# Designing an antibody against a YCII-related domain protein

The target is the YCII-related domain-containing protein from Boseongicola.

Target sequence: MTRMISIARIDPSKKREDWIAEHDAKFGQYATIAGAFAHPEDKNQIAVVMNVTDLDGLRAASRSADGDTFMRERGFIEQLDYFLEA

Starting antibody, heavy and light variable domains, each numbered sequentially: VH: QVQLQQPGAELVKPGASVKLSCKASGYTFTDYRMHWVKQRPGRGLEWIGRIRTYDGNTKYNEKFKSKATLTVDKPSSTAYMQLSSLTSEDSAVYYCARNLGPFMSGVGYWGQGTTLTVSS VL: QAVVTQESALTTSPGETVTLTCRSSTGVSLRLVDVNWVQEKPDHLFTGLIGGTSNRVPGVPARFSGSLIGDKAALTITGAQTEDEAIYFCALSSFRRTVFGGGTKLTVL

The predicted pose of the binder on its target:
Amino acid sequence: MTRMISIARIDPSKKREDWIAEHDAKFGQYATIAGAFAHPEDKNQIAVVMNVTDLDGLRAASRSADGDTFMRERGFIEQLDYFLEA
Amino acid sequence: QVQLQQPGAELVKPGASVKLSCKASGYTFTDYRMHWVKQRPGRGLEWIGRIRTYDGNTKYNEKFKSKATLTVDKPSSTAYMQLSSLTSEDSAVYYCARNLGPFMSGVGYWGQGTTLTVSS
Amino acid sequence: QAVVTQESALTTSPGETVTLTCRSSTGVSLRLVDVNWVQEKPDHLFTGLIGGTSNRVPGVPARFSGSLIGDKAALTITGAQTEDEAIYFCALSSFRRTVFGGGTKLTVL
């Protein structure tokens, strides 16, 4: 298990109140969300901390057509960067 | 359907500059990144750089940092690559290519390429 | 700069399964990059096949699949067809850079 920080561009109007629980229901076999951080000036940026147990599985699932649709419908538009625990 | 439209050919003189275009259609232009790739016979493919269309952020291959400048025009959904101080080494086919999905970093959809000939 | 290595040439027959491979000379973990597979046919016709290591570009036949096998990325063609004769490039990508392999010439006899 390793931690990952994902920086994403979001559409705040599509963000759901229970988005962490929905993410973990969808992708939780690969990674769970440990925290989220707002950008202090840009409402269209978020940083998400994840506990990753299967990075290969997470990458495959999130990049699938189904995974892309799931994320996009919930306001996650584009991954800007990511960092892995050193 | 995703389309990336490039002019078929450009003929320019040594020492000049050229601005190659890549007009995108069939998707939301600002949701994706645009890459530029150089192909010469026997030299394979060389990645020049990419630009994030929504904020203009660029990354370049070090080899091309002083040669190429990537820009976008959001209203026309067009990406541009300017090549400066042209020499015969710049004669090549140049492609624009878009990433496949927003969480993907590489190339997925390709333009048909512009053949650049630098000749006196 | 990292060198991305592919077989220079492979030969297969119609109906056979063939696997093309791709790896980095620097030992960069392929789990940390996106692997792309691109087909070049005559007249510089490039068609993206696979992005994000395993995701088929829409419209690409299901016989093409991408995966990781050990320290290599793989493009597998299950049931090769004569029209699959082409040059296949892999590329290793991050959000900061992309590096292409030298390409594999696939012959289908």

Every structure, contact and verdict on binding below is computed, and no experiment stands behind any of them.

## Light arginine 31 to lysine, light asparagine 55 to tyrosine

Would light arginine 31 to lysine, together with light asparagine 55 to tyrosine, be considered an affinity-maturing change?

No, the pair is predicted to erode affinity, and the starting design remains the running best. Light Arg31, in CDR-L1, forms a salt bridge with the target's Asp56, and its backbone hydrogen-bonds to Arg59. Lysine is also positively charged, yet here it loses both contacts. In CDR-L2, light Asn55 hydrogen-bonds to the backbone of the target's Arg63, while tyrosine only grazes that residue. The lost polar contacts probably explain the drop, though the design cannot say which substitution costs more.

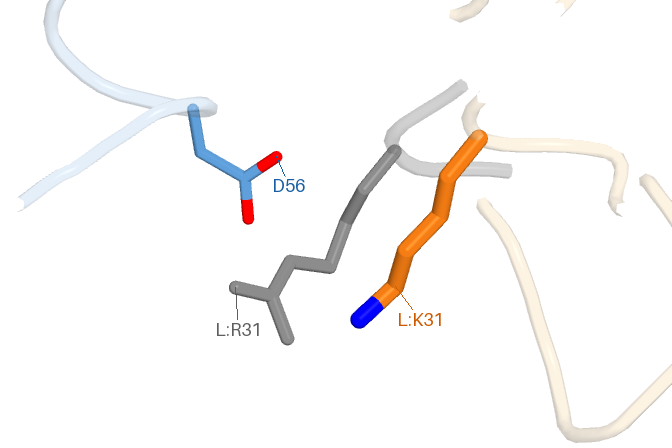
Light arginine 31 to lysine, near the target's Asp56; the old side chain is gray, the new one orange and the target's residues blue. Dashes in these pictures mark polar contacts in a single prediction; some don't hold up in repeat predictions, and the text doesn't count them.

## Heavy proline 102 to asparagine

Were the binder to carry heavy proline 102 to asparagine, how would it fare against the target relative to the running best?

It is likely better, by prediction, and becomes the new running best. Position 102 sits in CDR-H3, where proline packs against the target's Asp68, Arg72 and Glu78 and shares a backbone-to-backbone hydrogen bond with Gln79. Asparagine keeps that bond. Its side chain adds hydrogen bonds to the backbone of Phe76 and Gln79, and its own backbone bonds to Asp68. The likely gain is a side chain that can hydrogen-bond, which proline's cannot.

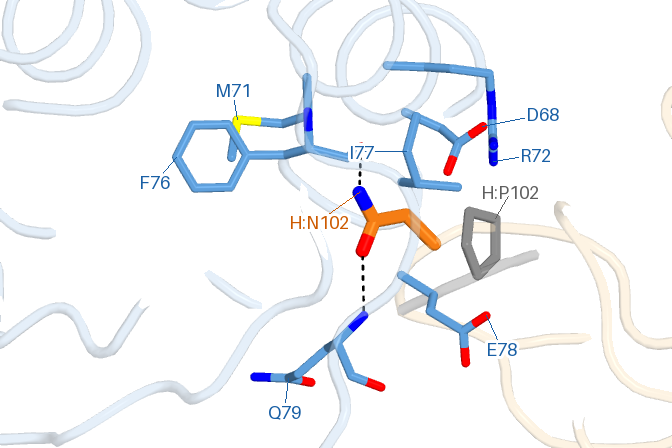
Heavy proline 102 to asparagine, with the target's Asp68, Met71, Arg72, Phe76, Ile77, Glu78 and Gln79.

## Light asparagine 55 to valine, light phenylalanine 95 to tryptophan

What happens to binding of the target when the binder carries light asparagine 55 to valine and light phenylalanine 95 to tryptophan?

Binding probably deteriorates, according to the model, so this design is set aside. Light Asn55 hydrogen-bonds to the backbone of the target's Arg63 and Ser64; valine still packs on Arg63 but has no polar group to replace those bonds. In CDR-L3, light Phe95 packs across Gln79, Leu80, Asp81 and Tyr82. Tryptophan gains a hydrogen bond to Asp81 but keeps packing only there. Either loss could matter, and the two are not separated.

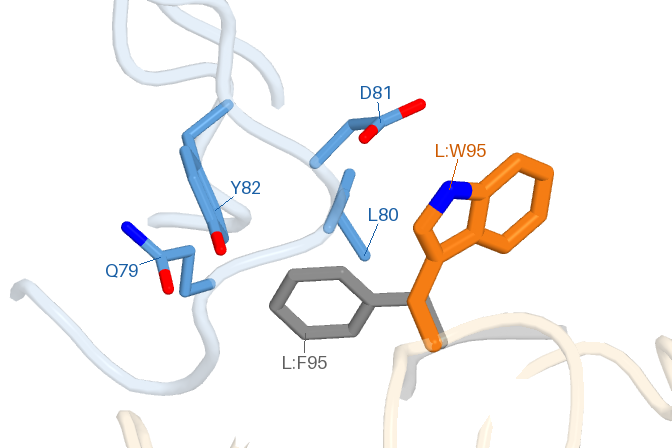
Light phenylalanine 95 to tryptophan, beside the target's Gln79, Leu80, Asp81 and Tyr82.

## Light asparagine 55 to lysine

Would light asparagine 55 to lysine, on its own, be considered an affinity-maturing change?

No, it is expected to erode affinity, and the running best is unchanged. This design isolates the CDR-L2 position. Asparagine's hydrogen bonds to the backbone of the target's Arg63 and Ser64 disappear, and lysine makes only glancing contact with Arg63, Ser64 and Ala65. A positive charge next to Arg63 is probably unwelcome. Some contacts improve elsewhere, including new hydrogen bonds from heavy Asn102 to the backbone of Ile77 and Glu78, but they do not make up the difference.

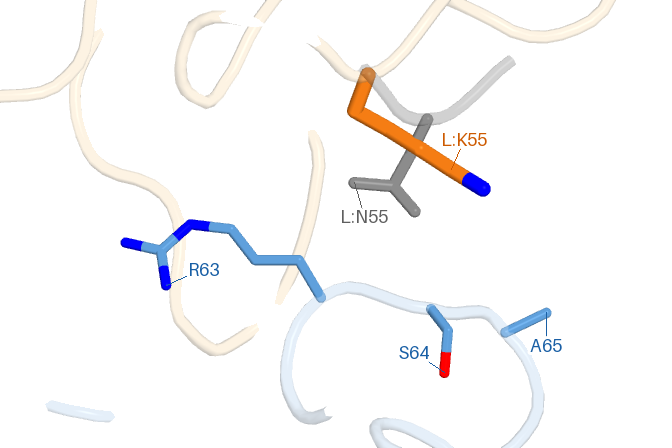
Light asparagine 55 to lysine, near the target's Arg63, Ser64 and Ala65.

## Heavy asparagine 102 to aspartate, light phenylalanine 95 to methionine

Were the binder to carry heavy asparagine 102 to aspartate and light phenylalanine 95 to methionine, how would it fare against the target relative to the running best?

It is likely worse, on the computed ranking, and is not carried forward. Aspartate gains a salt bridge with the target's Arg72, but loses asparagine's hydrogen bonds to the backbone of Phe76 and Gln79. It also places a negative charge close to Asp68, and that repulsion may be part of the cost. Light methionine 95 touches the same four target residues as phenylalanine did, so the contacts give no sign of what that substitution contributes.

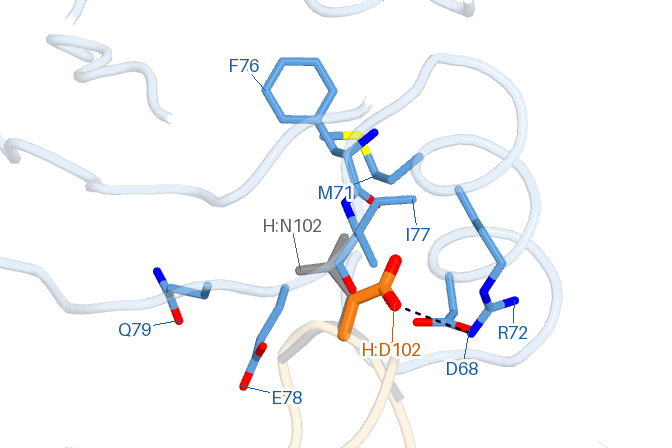
Heavy asparagine 102 to aspartate, with the target's Asp68, Met71, Arg72, Phe76, Ile77, Glu78 and Gln79.

## Heavy arginine 33 to valine, light glycine 52 to serine

What happens to binding of the target when the binder carries heavy arginine 33 to valine and light glycine 52 to serine?

Binding probably deteriorates, and the predicted loss is large; the running best stays in place. Heavy Arg33, in CDR-H1, pairs its charge with the target's Glu78 and hydrogen-bonds to the backbone of Gln79. Valine makes no lasting contact with the target at all. In CDR-L2, serine does gain a hydrogen bond to Arg63, where glycine hardly reached. The likeliest reason for the fall is that an uncharged side chain leaves Glu78 without its partner, although the pair was only tried together.

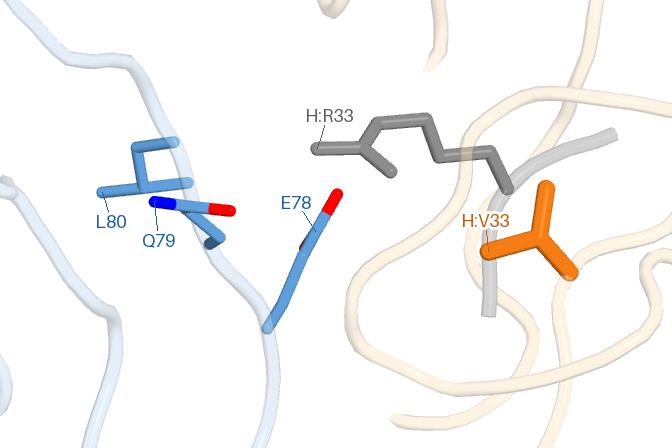
Heavy arginine 33 to valine, near the target's Glu78, Gln79 and Leu80.

## Heavy aspartate 31 to lysine

Would heavy aspartate 31 to lysine be considered an affinity-maturing change?

No, the prediction is that it erodes affinity, so aspartate stays. In CDR-H1, heavy Asp31 forms a salt bridge with the target's Arg9 and packs on Ile77. Lysine reverses the charge and ends up against Arg72, positive beside positive. That repulsion, with the lost salt bridge, is the probable cause. Neighbors shift too: heavy Arg33 and heavy Asn102 each lose a hydrogen bond to the backbone of Gln79.

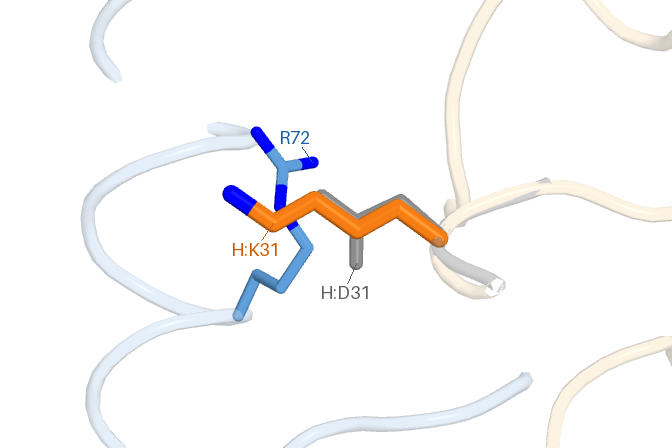
Heavy aspartate 31 to lysine, beside the target's Arg72, with the old binder laid onto the new pose.

## Light leucine 32 to aspartate, light asparagine 55 to aspartate

Were the binder to carry light leucine 32 to aspartate and light asparagine 55 to aspartate, how would it fare against the target relative to the running best?

It is likely far worse, as modelled, and the running best holds. Light Leu32, in CDR-L1, offers a backbone hydrogen bond to the target's Tyr82. Aspartate gives that up for a salt bridge with Arg59, while the neighboring light Val33 loses its own backbone bond to Arg59. At position 55, aspartate moves from Arg63 to Ser64 and Ala65. The new salt bridge evidently does not compensate, but the contacts do not show which substitution does the greater harm.

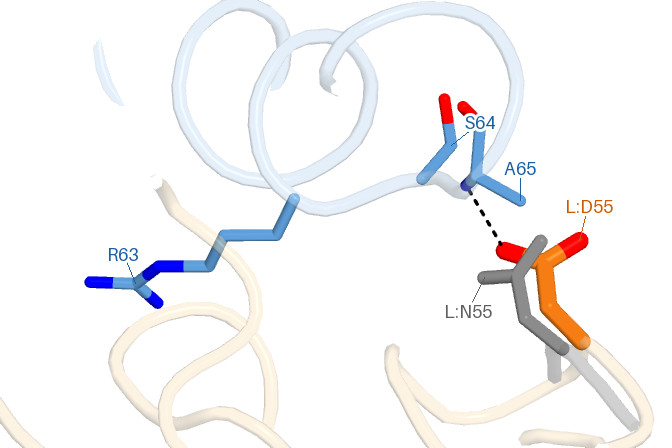
Light asparagine 55 to aspartate, near the target's Arg63, Ser64 and Ala65, with the old binder laid onto the new pose.

## Light leucine 32 to asparagine, light asparagine 55 to lysine

What happens to binding of the target when the binder carries light leucine 32 to asparagine and light asparagine 55 to lysine?

Binding probably deteriorates, again by a large predicted margin, and neither substitution is kept. Lysine 55 alone has already been tried on this same running best, with a smaller predicted loss, so asparagine 32 seems to add a penalty. The contacts do not explain it: asparagine keeps the backbone hydrogen bond to the target's Tyr82, and light Arg96 even gains a salt bridge with Asp81. Swapping a nonpolar side chain for a polar one may be the problem.

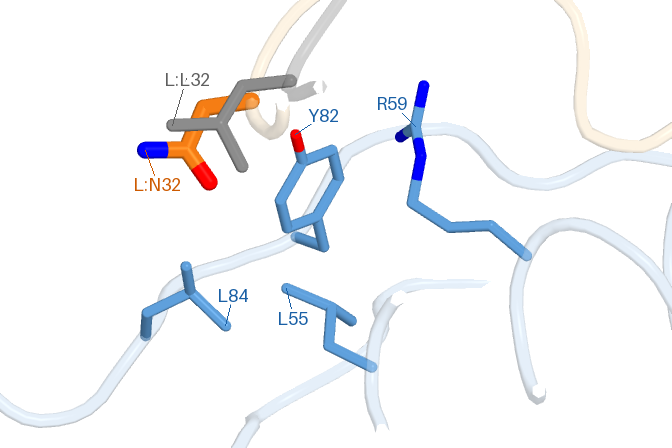
Light leucine 32 to asparagine, with the target's Leu55, Arg59, Tyr82 and Leu84.

## Heavy tyrosine 32 to phenylalanine, heavy asparagine 102 to arginine

Would heavy tyrosine 32 to phenylalanine, combined with heavy asparagine 102 to arginine, be considered an affinity-maturing change?

No, affinity is predicted to stay about flat, and the running best is retained. In CDR-H1, heavy Tyr32 packs on the target's Arg72; phenylalanine, the same ring without the hydroxyl, only skims Glu78. In CDR-H3, arginine 102 gains a salt bridge with Asp68 but sits close to the like-charged Arg72. Those opposing charge effects may roughly cancel, though one substitution could also be masking the other.

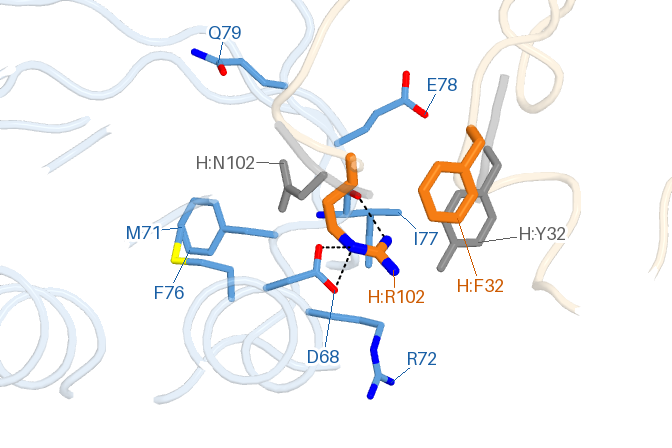
Heavy asparagine 102 to arginine and heavy tyrosine 32 to phenylalanine, with the target's Asp68, Met71, Arg72, Phe76, Ile77, Glu78 and Gln79.

## Heavy arginine 33 to tyrosine, heavy phenylalanine 103 to serine

Were the binder to carry heavy arginine 33 to tyrosine and heavy phenylalanine 103 to serine, how would it fare against the target relative to the running best?

It is likely much worse, by prediction, and goes no further. Tyrosine 33 loses the salt bridge with the target's Glu78 and touches its surroundings only lightly. In CDR-H3, heavy Phe103 packs on Ser62, Arg63, Met71 and Gln79, whereas serine reaches only Arg63. A lost charge pair and a lost nonpolar contact are both plausible causes, and the design cannot divide the blame.

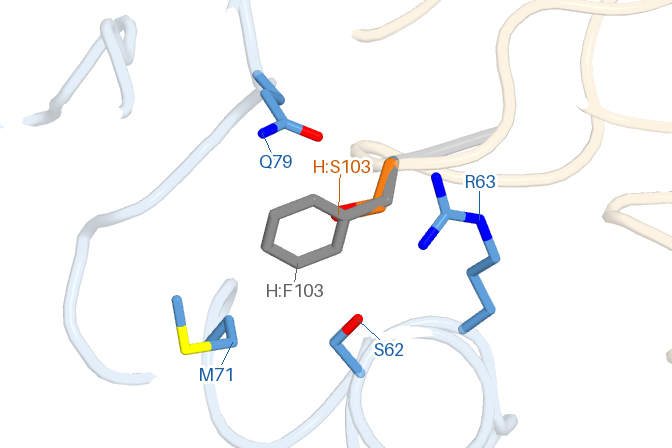
Heavy phenylalanine 103 to serine, near the target's Ser62, Arg63, Met71 and Gln79.

## Heavy tyrosine 32 to leucine

What happens to binding of the target when the binder carries heavy tyrosine 32 to leucine?

Binding probably deteriorates, with a large predicted drop, so tyrosine remains. Leucine is nonpolar but has no aromatic ring, and it holds no steady contact with the target where tyrosine packs on Arg72. Losing the ring is a reasonable suspect. The effects spread as well: heavy Thr30 loses its backbone hydrogen bond to Arg9, and heavy Arg33 and heavy Asn102 lose theirs to the backbone of Gln79.

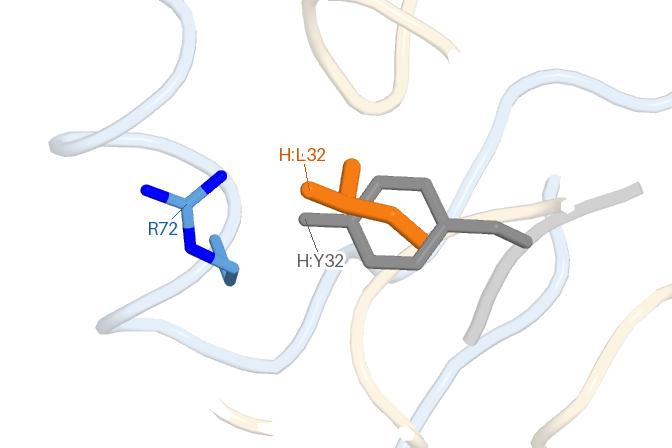
Heavy tyrosine 32 to leucine, beside the target's Arg72.

## Heavy glycine 101 to arginine, heavy phenylalanine 103 to isoleucine

Would heavy glycine 101 to arginine, with heavy phenylalanine 103 to isoleucine, be considered an affinity-maturing change?

Yes, the pair is predicted to mature affinity, and it becomes the new running best. Both positions lie in CDR-H3. Glycine 101 has no side chain to offer; arginine hydrogen-bonds to the backbone of the target's Arg63 and packs on Ser64, Ala65 and Asp68. Isoleucine 103 stays nonpolar and keeps most of phenylalanine's contacts, exchanging Gln79 for Phe76. Heavy Arg50 also gains a salt bridge with Glu78. Arginine's added reach and its charge near Asp68 probably help, but the two substitutions are not tested apart.

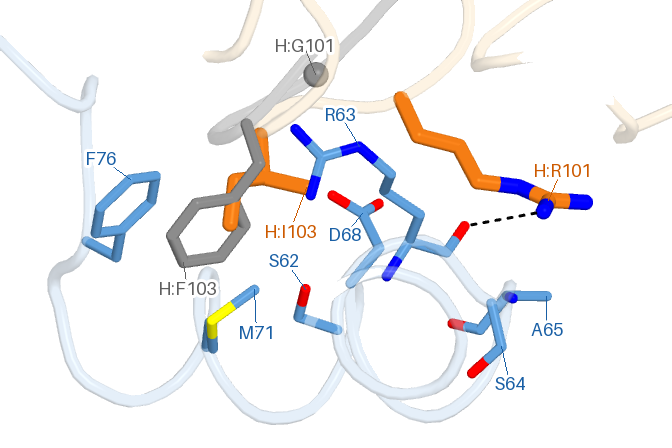
Heavy phenylalanine 103 to isoleucine and heavy glycine 101 to arginine, with the target's Ser62, Arg63, Ser64, Ala65, Asp68, Met71 and Phe76.

## Heavy tyrosine 32 to alanine

Were the binder to carry heavy tyrosine 32 to alanine, how would it fare against the target relative to the running best?

It is likely far worse, on the model's ranking, and tyrosine is kept. In this running best, heavy Tyr32 only brushes the target's Asp68 and Arg72, so its direct contacts do not account for so large a loss. The whole pose shifts, however, and salt bridges from heavy Asp31 to Arg72 and from heavy Arg50 to Glu78 disappear. Perhaps the bulky ring helps hold the binder in place, which small alanine cannot do.

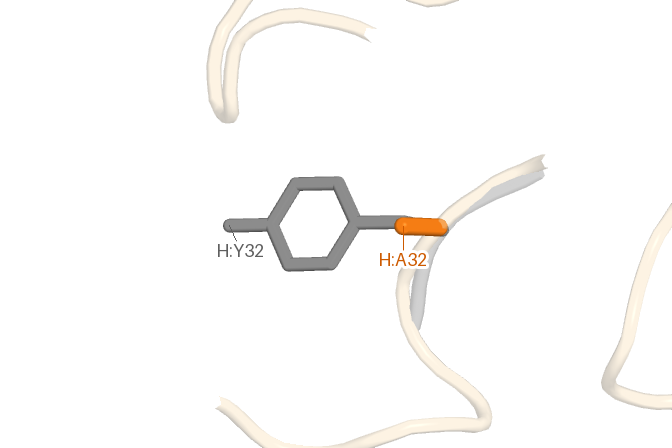
Heavy tyrosine 32 to alanine, with the old binder laid onto the new pose and no target residue close enough to be drawn.

## Heavy asparagine 102 to valine, heavy methionine 104 to alanine

What happens to binding of the target when the binder carries heavy asparagine 102 to valine and heavy methionine 104 to alanine?

Binding probably improves, by prediction, and this design becomes the running best. Valine gives up asparagine's hydrogen bonds to the backbone of the target's Phe76 and Ile77, but packs on both residues and on Arg72, and its backbone still bonds to Asp68. Nonpolar valine plausibly suits nonpolar Phe76 and Ile77. Alanine 104 barely meets Arg63, where methionine packed, while heavy Arg101 now packs there. Heavy Tyr32 gains a hydrogen bond to Asp68. Which substitution brings the gain remains open.

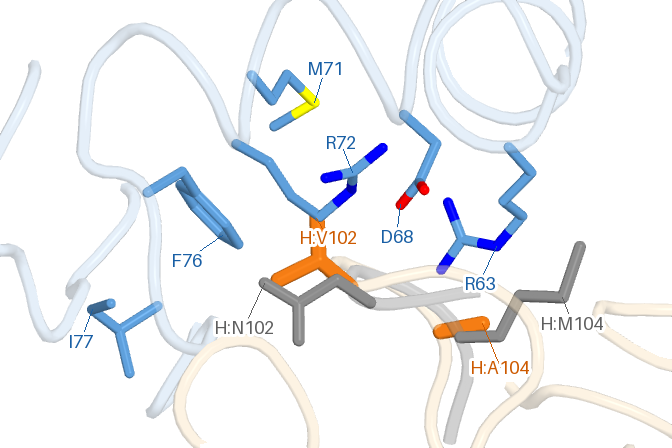
Heavy asparagine 102 to valine and heavy methionine 104 to alanine, with the target's Arg63, Asp68, Met71, Arg72, Phe76 and Ile77.

## Heavy tyrosine 32 to glutamate, heavy arginine 33 to lysine

Would heavy tyrosine 32 to glutamate, along with heavy arginine 33 to lysine, be considered an affinity-maturing change?

No, it is predicted to erode affinity severely, and the running best stands. Glutamate 32 forms a salt bridge with the target's Arg72 but loses tyrosine's hydrogen bond to Asp68, a residue that shares its negative charge. Lysine 33 keeps the positive charge yet hardly touches Ile77 and Glu78, where arginine had a salt bridge and a backbone hydrogen bond. Heavy Asp31 also loses its salt bridge with Arg72. The lost polar contacts probably outweigh the one gained.

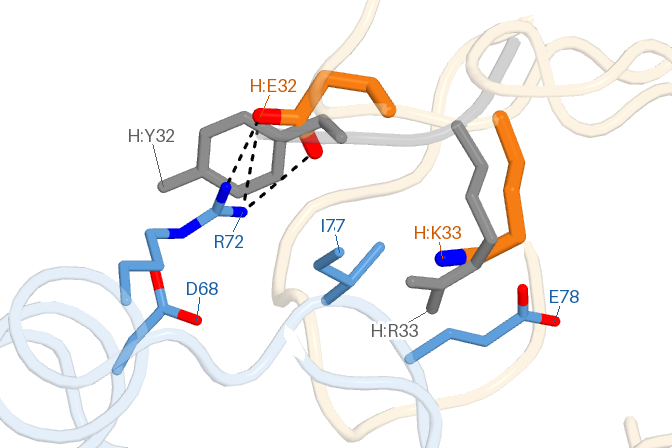
Heavy arginine 33 to lysine and heavy tyrosine 32 to glutamate, with the target's Asp68, Arg72, Ile77 and Glu78.

## The final design

The best design overall carries four substitutions relative to the start, all in CDR-H3: glycine 101 to arginine, proline 102 to valine, phenylalanine 103 to isoleucine and methionine 104 to alanine. It is predicted to bind far better than the starting antibody.

Final antibody, heavy and light variable domains: VH: QVQLQQPGAELVKPGASVKLSCKASGYTFTDYRMHWVKQRPGRGLEWIGRIRTYDGNTKYNEKFKSKATLTVDKPSSTAYMQLSSLTSEDSAVYYCARNLRVIASGVGYWGQGTTLTVSS VL: QAVVTQESALTTSPGETVTLTCRSSTGVSLRLVDVNWVQEKPDHLFTGLIGGTSNRVPGVPARFSGSLIGDKAALTITGAQTEDEAIYFCALSSFRRTVFGGGTKLTVL

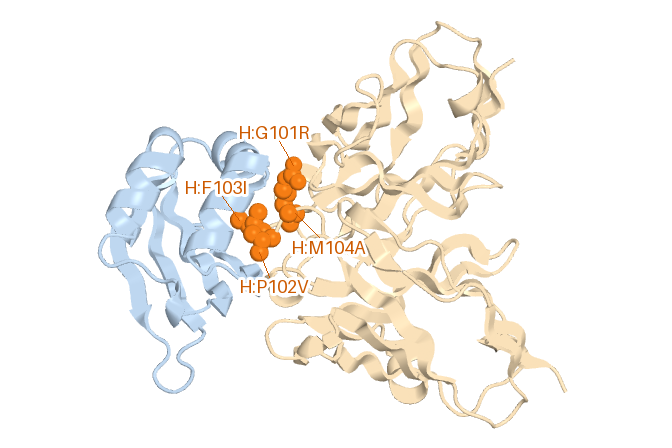
The whole final complex, with the target pale blue, the binder pale orange and the side chains that differ from the start as orange spheres.

## What this target wants from a binder

The predictions favor a heavy chain that matches the target's charges. Asp31 faces Arg9 or Arg72, and reversing its charge is predicted to hurt. Arg33 pairs with Glu78; valine, tyrosine and lysine all rank far worse there, though always alongside another substitution. At heavy 32 an aromatic ring looks important: leucine and alanine each fail badly alone, while phenylalanine is tolerated in a pair.

In CDR-H3, the predictions favor a long, positively charged arginine at 101, reaching Arg63's backbone and Asp68, and nonpolar side chains at 102 and 103, against Phe76, Ile77 and Met71. Asparagine at 102 also beats proline, so polarity is not excluded, but a negative charge near Asp68 looks risky. Small alanine is acceptable at 104, at least beside valine 102.

On the light chain, the safest course is to keep Arg31 for Asp56, a nonpolar Leu32 by Tyr82, and Phe95 across the strand from Gln79 to Tyr82, though none of these was tested alone. Asn55 is best left as it is: lysine is predicted to hurt by itself, and no pair replacing it ranks better. Above all, avoid putting positive charge against Arg63 or Arg72 without a compensating contact, and do not count on one new salt bridge to repay several lost contacts.